# Nanobody variants against UPF0235 protein AUJ68_02395

The target is UPF0235 protein AUJ68_02395 from Candidatus Woesearchaeota.

Target sequence: MAKLSGRRFAIMARPGASKTMLLGYDEARKAFRVAIAAPPDKGKANVELEQFLSKFLGAKVRVVAGASSRKKMLELSG

Starting nanobody, numbered sequentially along the chain: QVQLQESGGGLVQAGGSLRLSCAASGQTEGITGMGWFRQAPGKEREFVALIKFIGGRTYYADSVQGRFTISRDNAETTVYLQMNSLKPEDTAVYYCAALETRVARESGIIIYWGQGTQVTVSS

In silico complex, binder last:
Amino acid sequence: MAKLSGRRFAIMARPGASKTMLLGYDEARKAFRVAIAAPPDKGKANVELEQFLSKFLGAKVRVVAGASSRKKMLELSG
Amino acid sequence: QVQLQESGGGLVQAGGSLRLSCAASGQTEGITGMGWFRQAPGKEREFVALIKFIGGRTYYADSVQGRFTISRDNAETTVYLQMNSLKPEDTAVYYCAALETRVARESGIIIYWGQGTQVTVSS
Repeated sequence: MAKLSGRRFAIMARPGASKTMLLGYDEARKAFRVAIAAPPDKGKANVELEQFLSKFLGAKVRVVAGASSRKKMLELSG
Repeated sequence: QVQLQESGGGLVQAGGSLRLSCAASGQTEGITGMGWFRQAPGKEREFVALIKFIGGRTYYADSVQGRFTISRDNAETTVYLQMNSLKPEDTAVYYCAALETRVARESGIIIYWGQGTQVTVSS
């Protein structure tokens, strides 16, 4: 069972994709792999990721760490 | 806690069909979606399909779009994966996954995994 501590979870991002979509799960990093339909521009990719995951999860999320890296930490907010 | 029971795997010829089932039991009230991932030897666990319980929206990996259909029994916490036009590259262990999103007092995400069921597509 993959378990997240509190409100935060990790994802492995792949920006520059043609479509934003869930790709898989990285067991070693305990992180979902996500393709992002936005350039690697950190502002645009992070906004696209947040919008996709918020809709996917049914709860608002934001990037709280790793804004400029492939491994990003997101936080659920009420 | 949630338990996932998978069934329907097996051996099938290329071009054939299989239907996988996954039933969730236990404390299922917080499950917001269920779906399938798969893992072939030497590869990472890859997303296949998922259905959200509210709204019924479905998501598919590009490699299965148009061939696989995920559906849900509205009366129970059970999902099905109808796999048509199967190809040898669909050979993998298929894992049921359930997503619990807790948004109340202790917000968080929990992923539950089944034990996996083998699907083998022969050419």

All structures here are predicted, and every binding outcome is computed from them rather than measured.

## Tyr59Arg

Tyr59Arg, in CDR2 of the starting design, is predicted to impair binding severely. The tyrosine lies against the target's Phe56, whereas the arginine variant cannot be placed on the target with any confidence. One possible cause is the extra positive charge near the target's Lys55, which already has the binder's Arg57 beside it. The starting design remains the template.

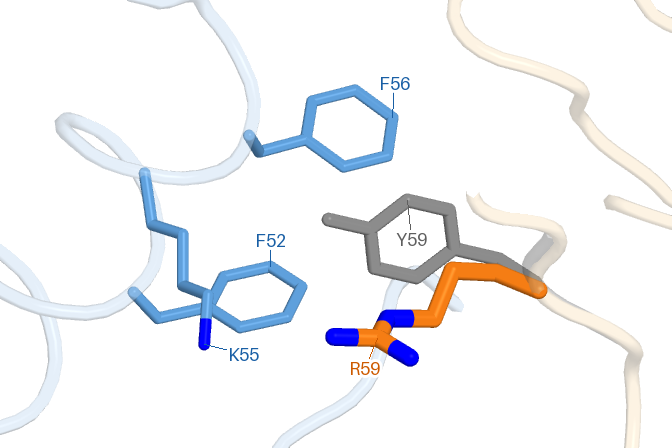
Tyr59Arg laid onto the earlier pose, with the old side chain in gray, the new one in orange and target residues Phe52, Lys55 and Phe56 in blue. Each close-up shows one of several predicted models, with close polar atoms joined by dashes; the discussion ignores those that don't recur across predictions.

## Tyr59Met

With Tyr59Met at the same position, predicted affinity is essentially unchanged. Methionine keeps the contact with the target's Phe56 and also reaches its Phe52. Elsewhere, binder Ile111 picks up target Tyr25, and binder Arg57 stops resting on target Lys55. An aromatic ring seems unnecessary here, but the change is not kept.

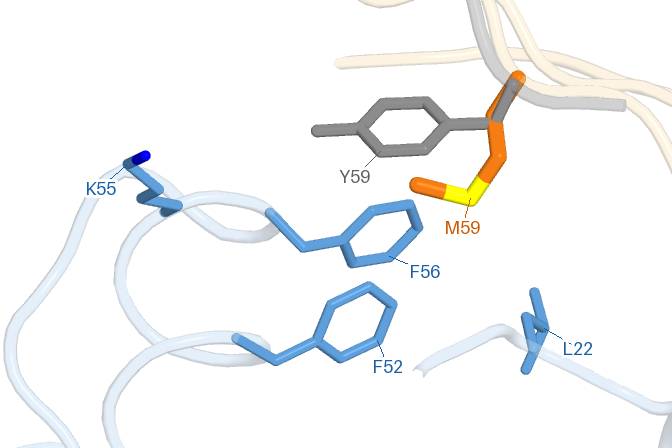
Tyr59Met with target residues Leu22, Phe52, Lys55 and Phe56.

## Lys52Arg

Lys52Arg, also in CDR2, is predicted to improve binding. The lysine leans on the target's Phe56 and hydrogen bonds to the backbone of Lys55 and Phe56, near the end of a helix. Arginine retains only the bond to Phe56, and binder Arg57 again loses its packing against target Lys55.

The contacts alone do not account for the gain, though a guanidinium group may be better shaped to meet the carbonyls exposed at a helix end. This variant becomes the template.

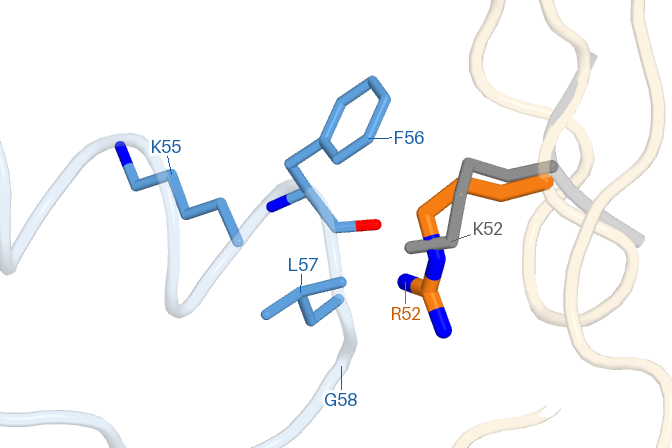
Lys52Arg with target residues Lys55, Phe56, Leu57 and Gly58.

## Tyr112Val

The Tyr112Val variant, altered at the end of CDR3, is a poorer predicted binder. Tyrosine only grazes the target's Ala2, and valine makes no consistent contact. So small a loss hardly explains the result; the ring may instead help support the binder's own loop. Tyr112 stays.

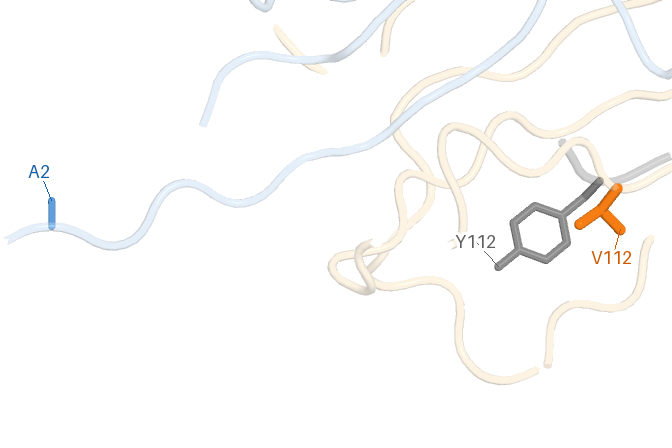
Tyr112Val with target residue Ala2.

## Gly108Ala

Gly108Ala in CDR3 has no appreciable predicted effect. Glycine sits at the fringe of the target's Gly6, Arg7 and Leu76, and alanine just brushes Gly6 and Leu76. There appears to be room for a methyl group but little for it to do, so the template keeps glycine.

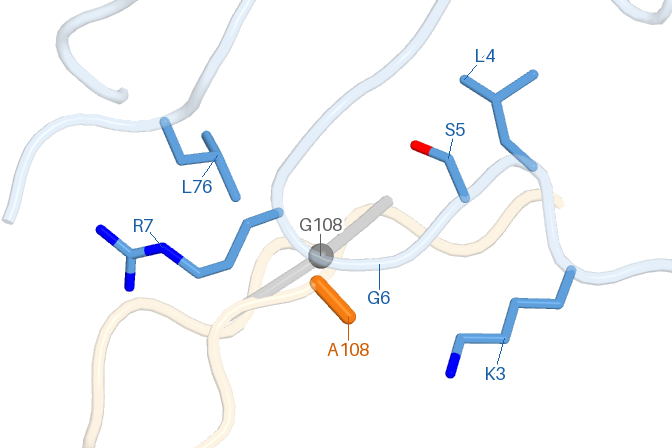
Gly108Ala with target residues Lys3 through Arg7 and Leu76.

## Ile109Val

Shortening the next CDR3 residue with Ile109Val leaves predicted binding about where it was. Both side chains sit against a hydrophobic patch formed by the target's Phe9, Leu57 and Leu76, which suggests that isoleucine's extra carbon adds little. Binder Arg57 also moves away from the like charge of target Lys55, without evident benefit. The change is not adopted.

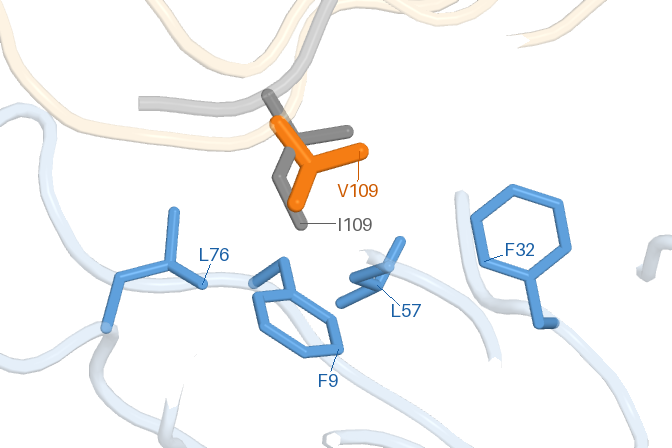
Ile109Val with target residues Phe9, Phe32, Leu57 and Leu76.

## Arg52Asp

Arg52Asp reverses a charge in CDR2, and predicted affinity decreases sharply. The hydrogen bond to the backbone of target Phe56 disappears, and aspartate makes only glancing contact with target Lys55. New packing between binder Thr101 and target Leu57 does not compensate.

Lysine and arginine are long and can donate hydrogen bonds to carbonyls. Aspartate is short, cannot donate when ionized, and is probably repelled by the partial negative charge at the helix end. Arg52 is retained.

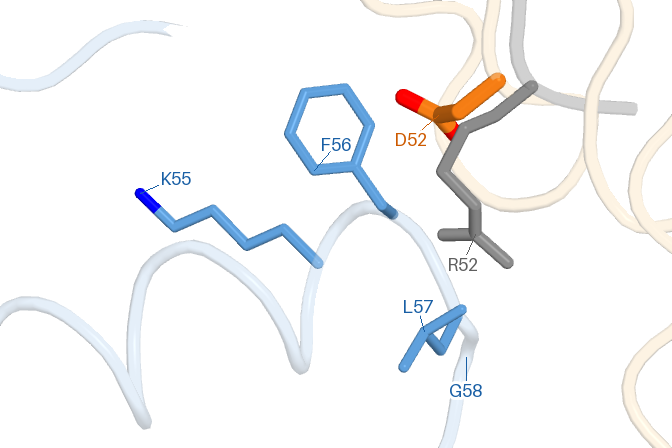
Arg52Asp with target residues Lys55, Phe56, Leu57 and Gly58.

## Ile111Gln

For Ile111Gln in CDR3, the predicted effect is neutral. Glutamine lies against the target's Tyr25 and Phe32, as isoleucine does in the template, and adds a hydrogen bond to Tyr25. That bond may only repay the cost of taking an amide out of water. The template is unchanged.

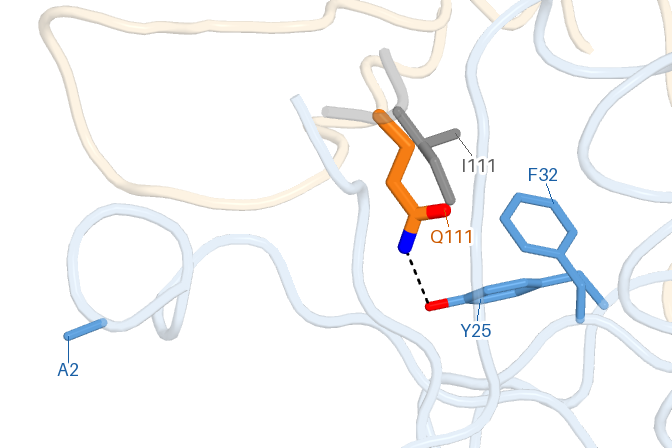
Ile111Gln with target residues Ala2, Tyr25 and Phe32.

## Thr101Leu

Thr101Leu, in CDR3, is expected to help binding. Threonine is only loosely in touch with the target's Leu57, Ala59 and Leu76, while leucine settles against Leu76. The backbone hydrogen bond made by binder Arg52 also switches from target Phe56 to Lys55.

A longer, wholly nonpolar side chain plausibly covers this greasy surface better than a short one bearing a hydroxyl. Leu101 joins Arg52 in the template.

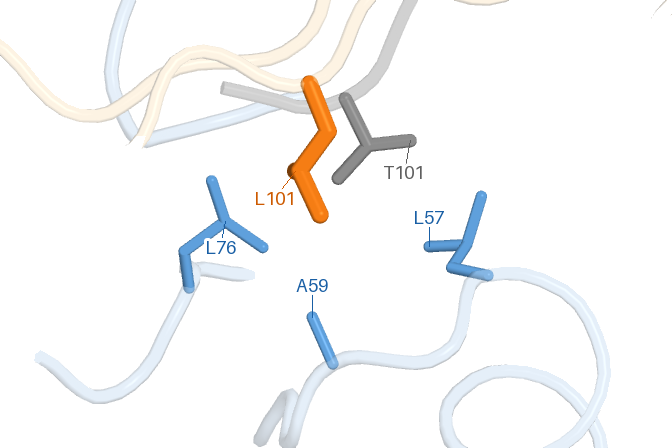
Thr101Leu with target residues Leu57, Ala59 and Leu76.

## Ile109Glu

Ile109Glu puts a charge into CDR3, and predicted affinity increases. The residue gives up the target's Phe9, Leu57 and Leu76, forms a salt bridge with its Lys30, and hydrogen bonds through its own backbone to target Arg7.

The whole pose shifts as well. Binder Phe47 trades packing on target Leu23 for Phe56, binder Arg52 reaches target Gly58, and the backbone of binder Glu100 bonds to target Arg7. Whereas valine merely preserved the old arrangement, glutamate finds a different one, so the gain may owe as much to this reseating as to the salt bridge. Glu109 is carried forward.

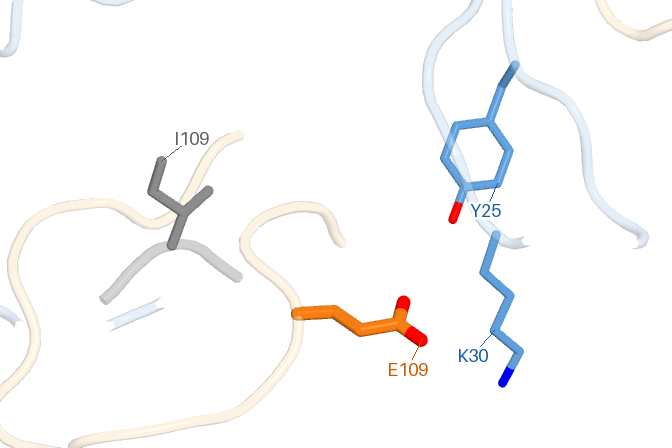
Ile109Glu, with the old binder laid onto the new pose, alongside target residues Tyr25 and Lys30.

## Val103Asp

Val103Asp, in CDR3 of this new template, is neither a better nor a poorer predicted binder. Valine rests on the target's Arg7, but aspartate scarcely reaches it despite the opposite charge. It is binder Glu100 that gains a salt bridge with Arg7, perhaps offsetting the lost packing. Val103 stays.

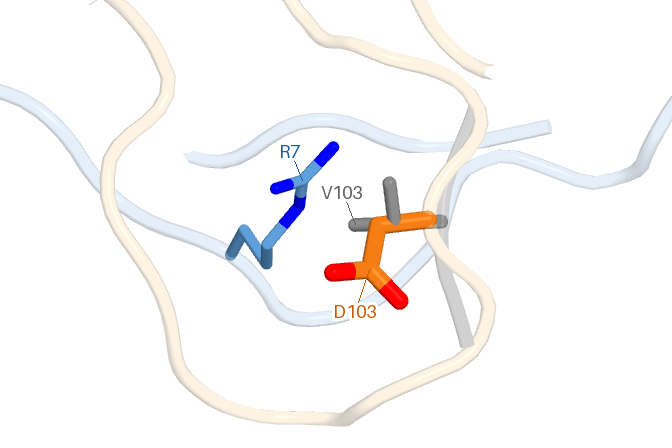
Val103Asp with target residue Arg7.

## Thr32His

In CDR1, Thr32His makes little difference to predicted affinity. Threonine has no lasting contact with the target, while histidine lies against target Leu4 and Leu57 and hydrogen bonds to the Leu57 backbone. Binder Phe37, Ile54 and Tyr59 also gain contacts, with target Phe32, Met1 and Phe56 respectively.

Binder Arg52, however, loses its hold on the target's Lys55 backbone and Gly58. The gains and losses may cancel, and the change is set aside.

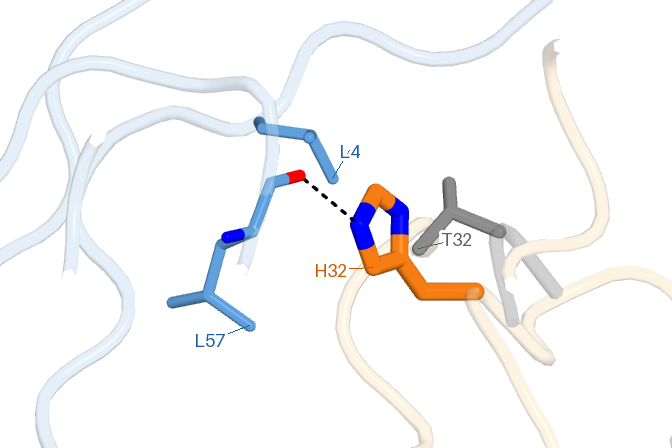
Thr32His with target residues Leu4 and Leu57.

## Glu106Pro

Glu106Pro in CDR3 is expected neither to help nor to hurt. Glutamate only skims the target's Gly6 and Arg7, and proline makes no stable contact, although the backbone of binder Val103 gains a hydrogen bond to Arg7. This position seems peripheral enough to accept even proline. The template keeps glutamate.

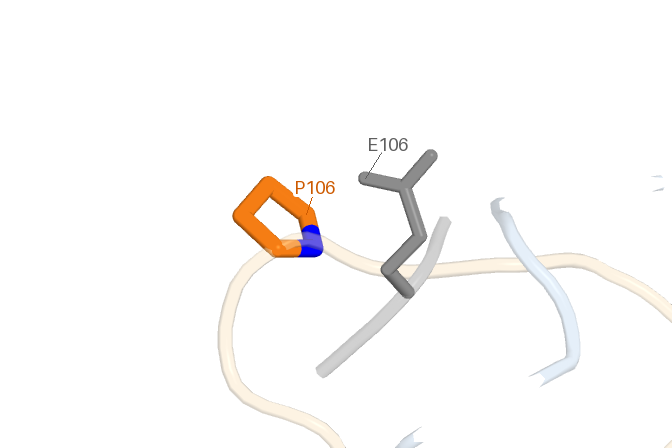
Glu106Pro with the old binder laid onto the new pose and no target residue close enough to draw.

## Gly33Met

Predicted binding holds steady with Gly33Met in CDR1. Glycine has no regular partner on the target, whereas methionine reaches its Phe56 and Leu57. At the same time, binder Phe47 comes off Phe56, and binder Tyr59 loses a hydrogen bond to the target's Lys55 backbone. Methionine seems to redistribute contact around an already occupied helix, and it is not kept.

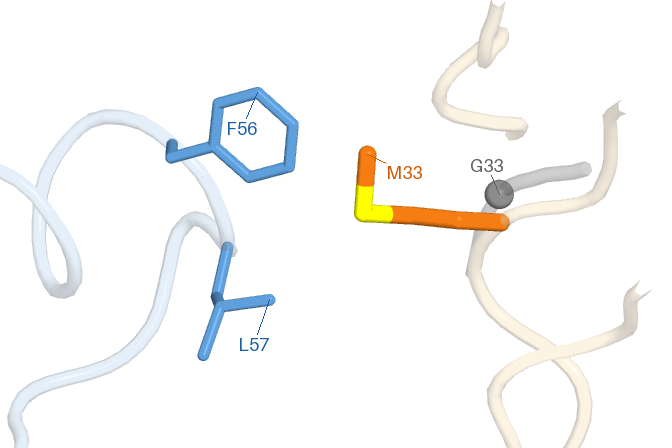
Gly33Met with target residues Phe56 and Leu57.

## Glu100Trp

Glu100Trp places a bulky ring in CDR3 and leaves predicted affinity much the same. Either residue hydrogen bonds to the target's Arg7 through the binder's main chain, which probably explains why such different side chains are interchangeable. Glu100 remains.

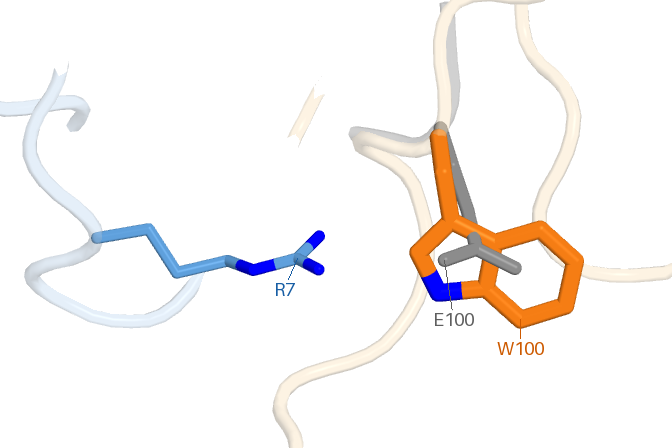
Glu100Trp with target residue Arg7.

## Tyr59Asp

The predicted effect of Tyr59Asp in CDR2 is negligible. In this template, tyrosine packs against the target's Phe56 and hydrogen bonds to its Lys55 backbone; aspartate keeps only the packing. Tolerance of both methionine and aspartate fits the idea that arginine's trouble here is its positive charge, although aspartate is tested in a different template and pose. Tyr59 is retained.

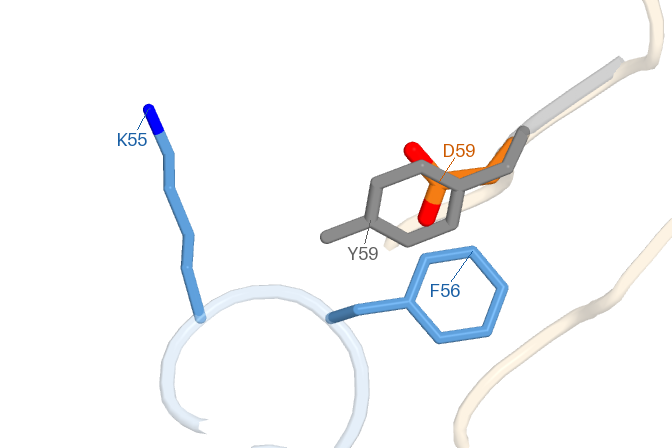
Tyr59Asp with target residues Lys55 and Phe56.

## Arg105Ser

Arg105Ser in CDR3 produces no clear shift in predicted binding. Arginine sits near the like charge of the target's Arg7, and serine has no persistent contact. Binder Arg57 also draws away from target Lys55, while binder Ile110 loses its packing on target Phe32. Either the repulsions are weak or their relief is balanced by the lost packing. The template stands.

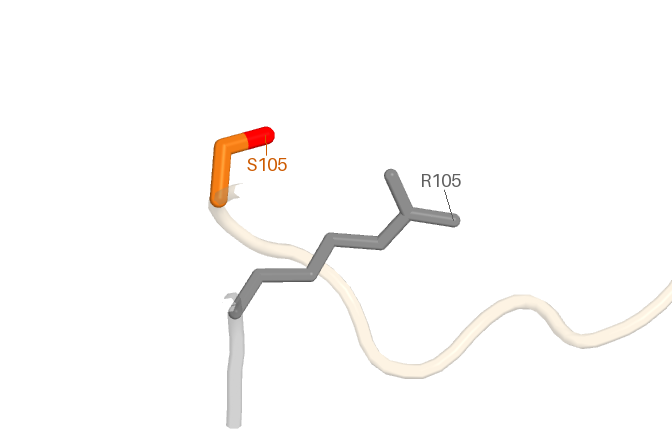
Arg105Ser with the old binder laid onto the new pose and no target residue near enough to draw.

## The resulting design

The best design overall carries Lys52Arg, Thr101Leu and Ile109Glu. It is a far better predicted binder than the starting nanobody, and its interface is modelled with confidence.

Final sequence: QVQLQESGGGLVQAGGSLRLSCAASGQTEGITGMGWFRQAPGKEREFVALIRFIGGRTYYADSVQGRFTISRDNAETTVYLQMNSLKPEDTAVYYCAALELRVARESGEIIYWGQGTQVTVSS

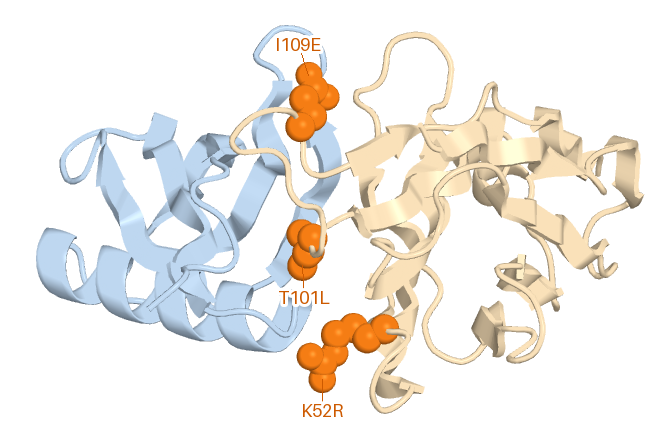
The whole final complex, with the target in pale blue, the binder in pale orange and the side chains that differ from the start as orange spheres.

## What the predictions favor for this target

The modelled interface rests partly on the nanobody's framework. Binder Arg45 and Phe47 pair backbone to backbone with the target's strand at Tyr25 and Leu23, and binder Phe37 and Trp113 cover Tyr25. Binder Glu44, Arg45 and Asp62 form salt bridges with target Arg33, Glu27 and Lys19 respectively. None of these positions is varied, so their importance is inferred from the structure alone.

At the target's helix, the predictions favor a long, positive hydrogen-bond donor at binder position 52, with arginine ahead of lysine. Binder Phe47, Leu50 and Tyr59 surround target Phe56, and position 59 also accepts methionine or aspartate in the templates tried.

In CDR3, they favor leucine at 101, which ends up against target Leu57, and glutamate at 109, within reach of target Lys30. In that pose binder Ile110 covers target Phe9 and Phe32, Ile111 also rests on Phe32, and the loop's backbone holds target Arg7. The side chains at 100, 103, 105 and 106 appear more forgiving.

The predictions argue strongly against aspartate at 52 and arginine at 59, and also against valine in place of Tyr112. Extra contacts from CDR1 bring no predicted gain in the variants here, where they come at the expense of existing contacts with the target's helix.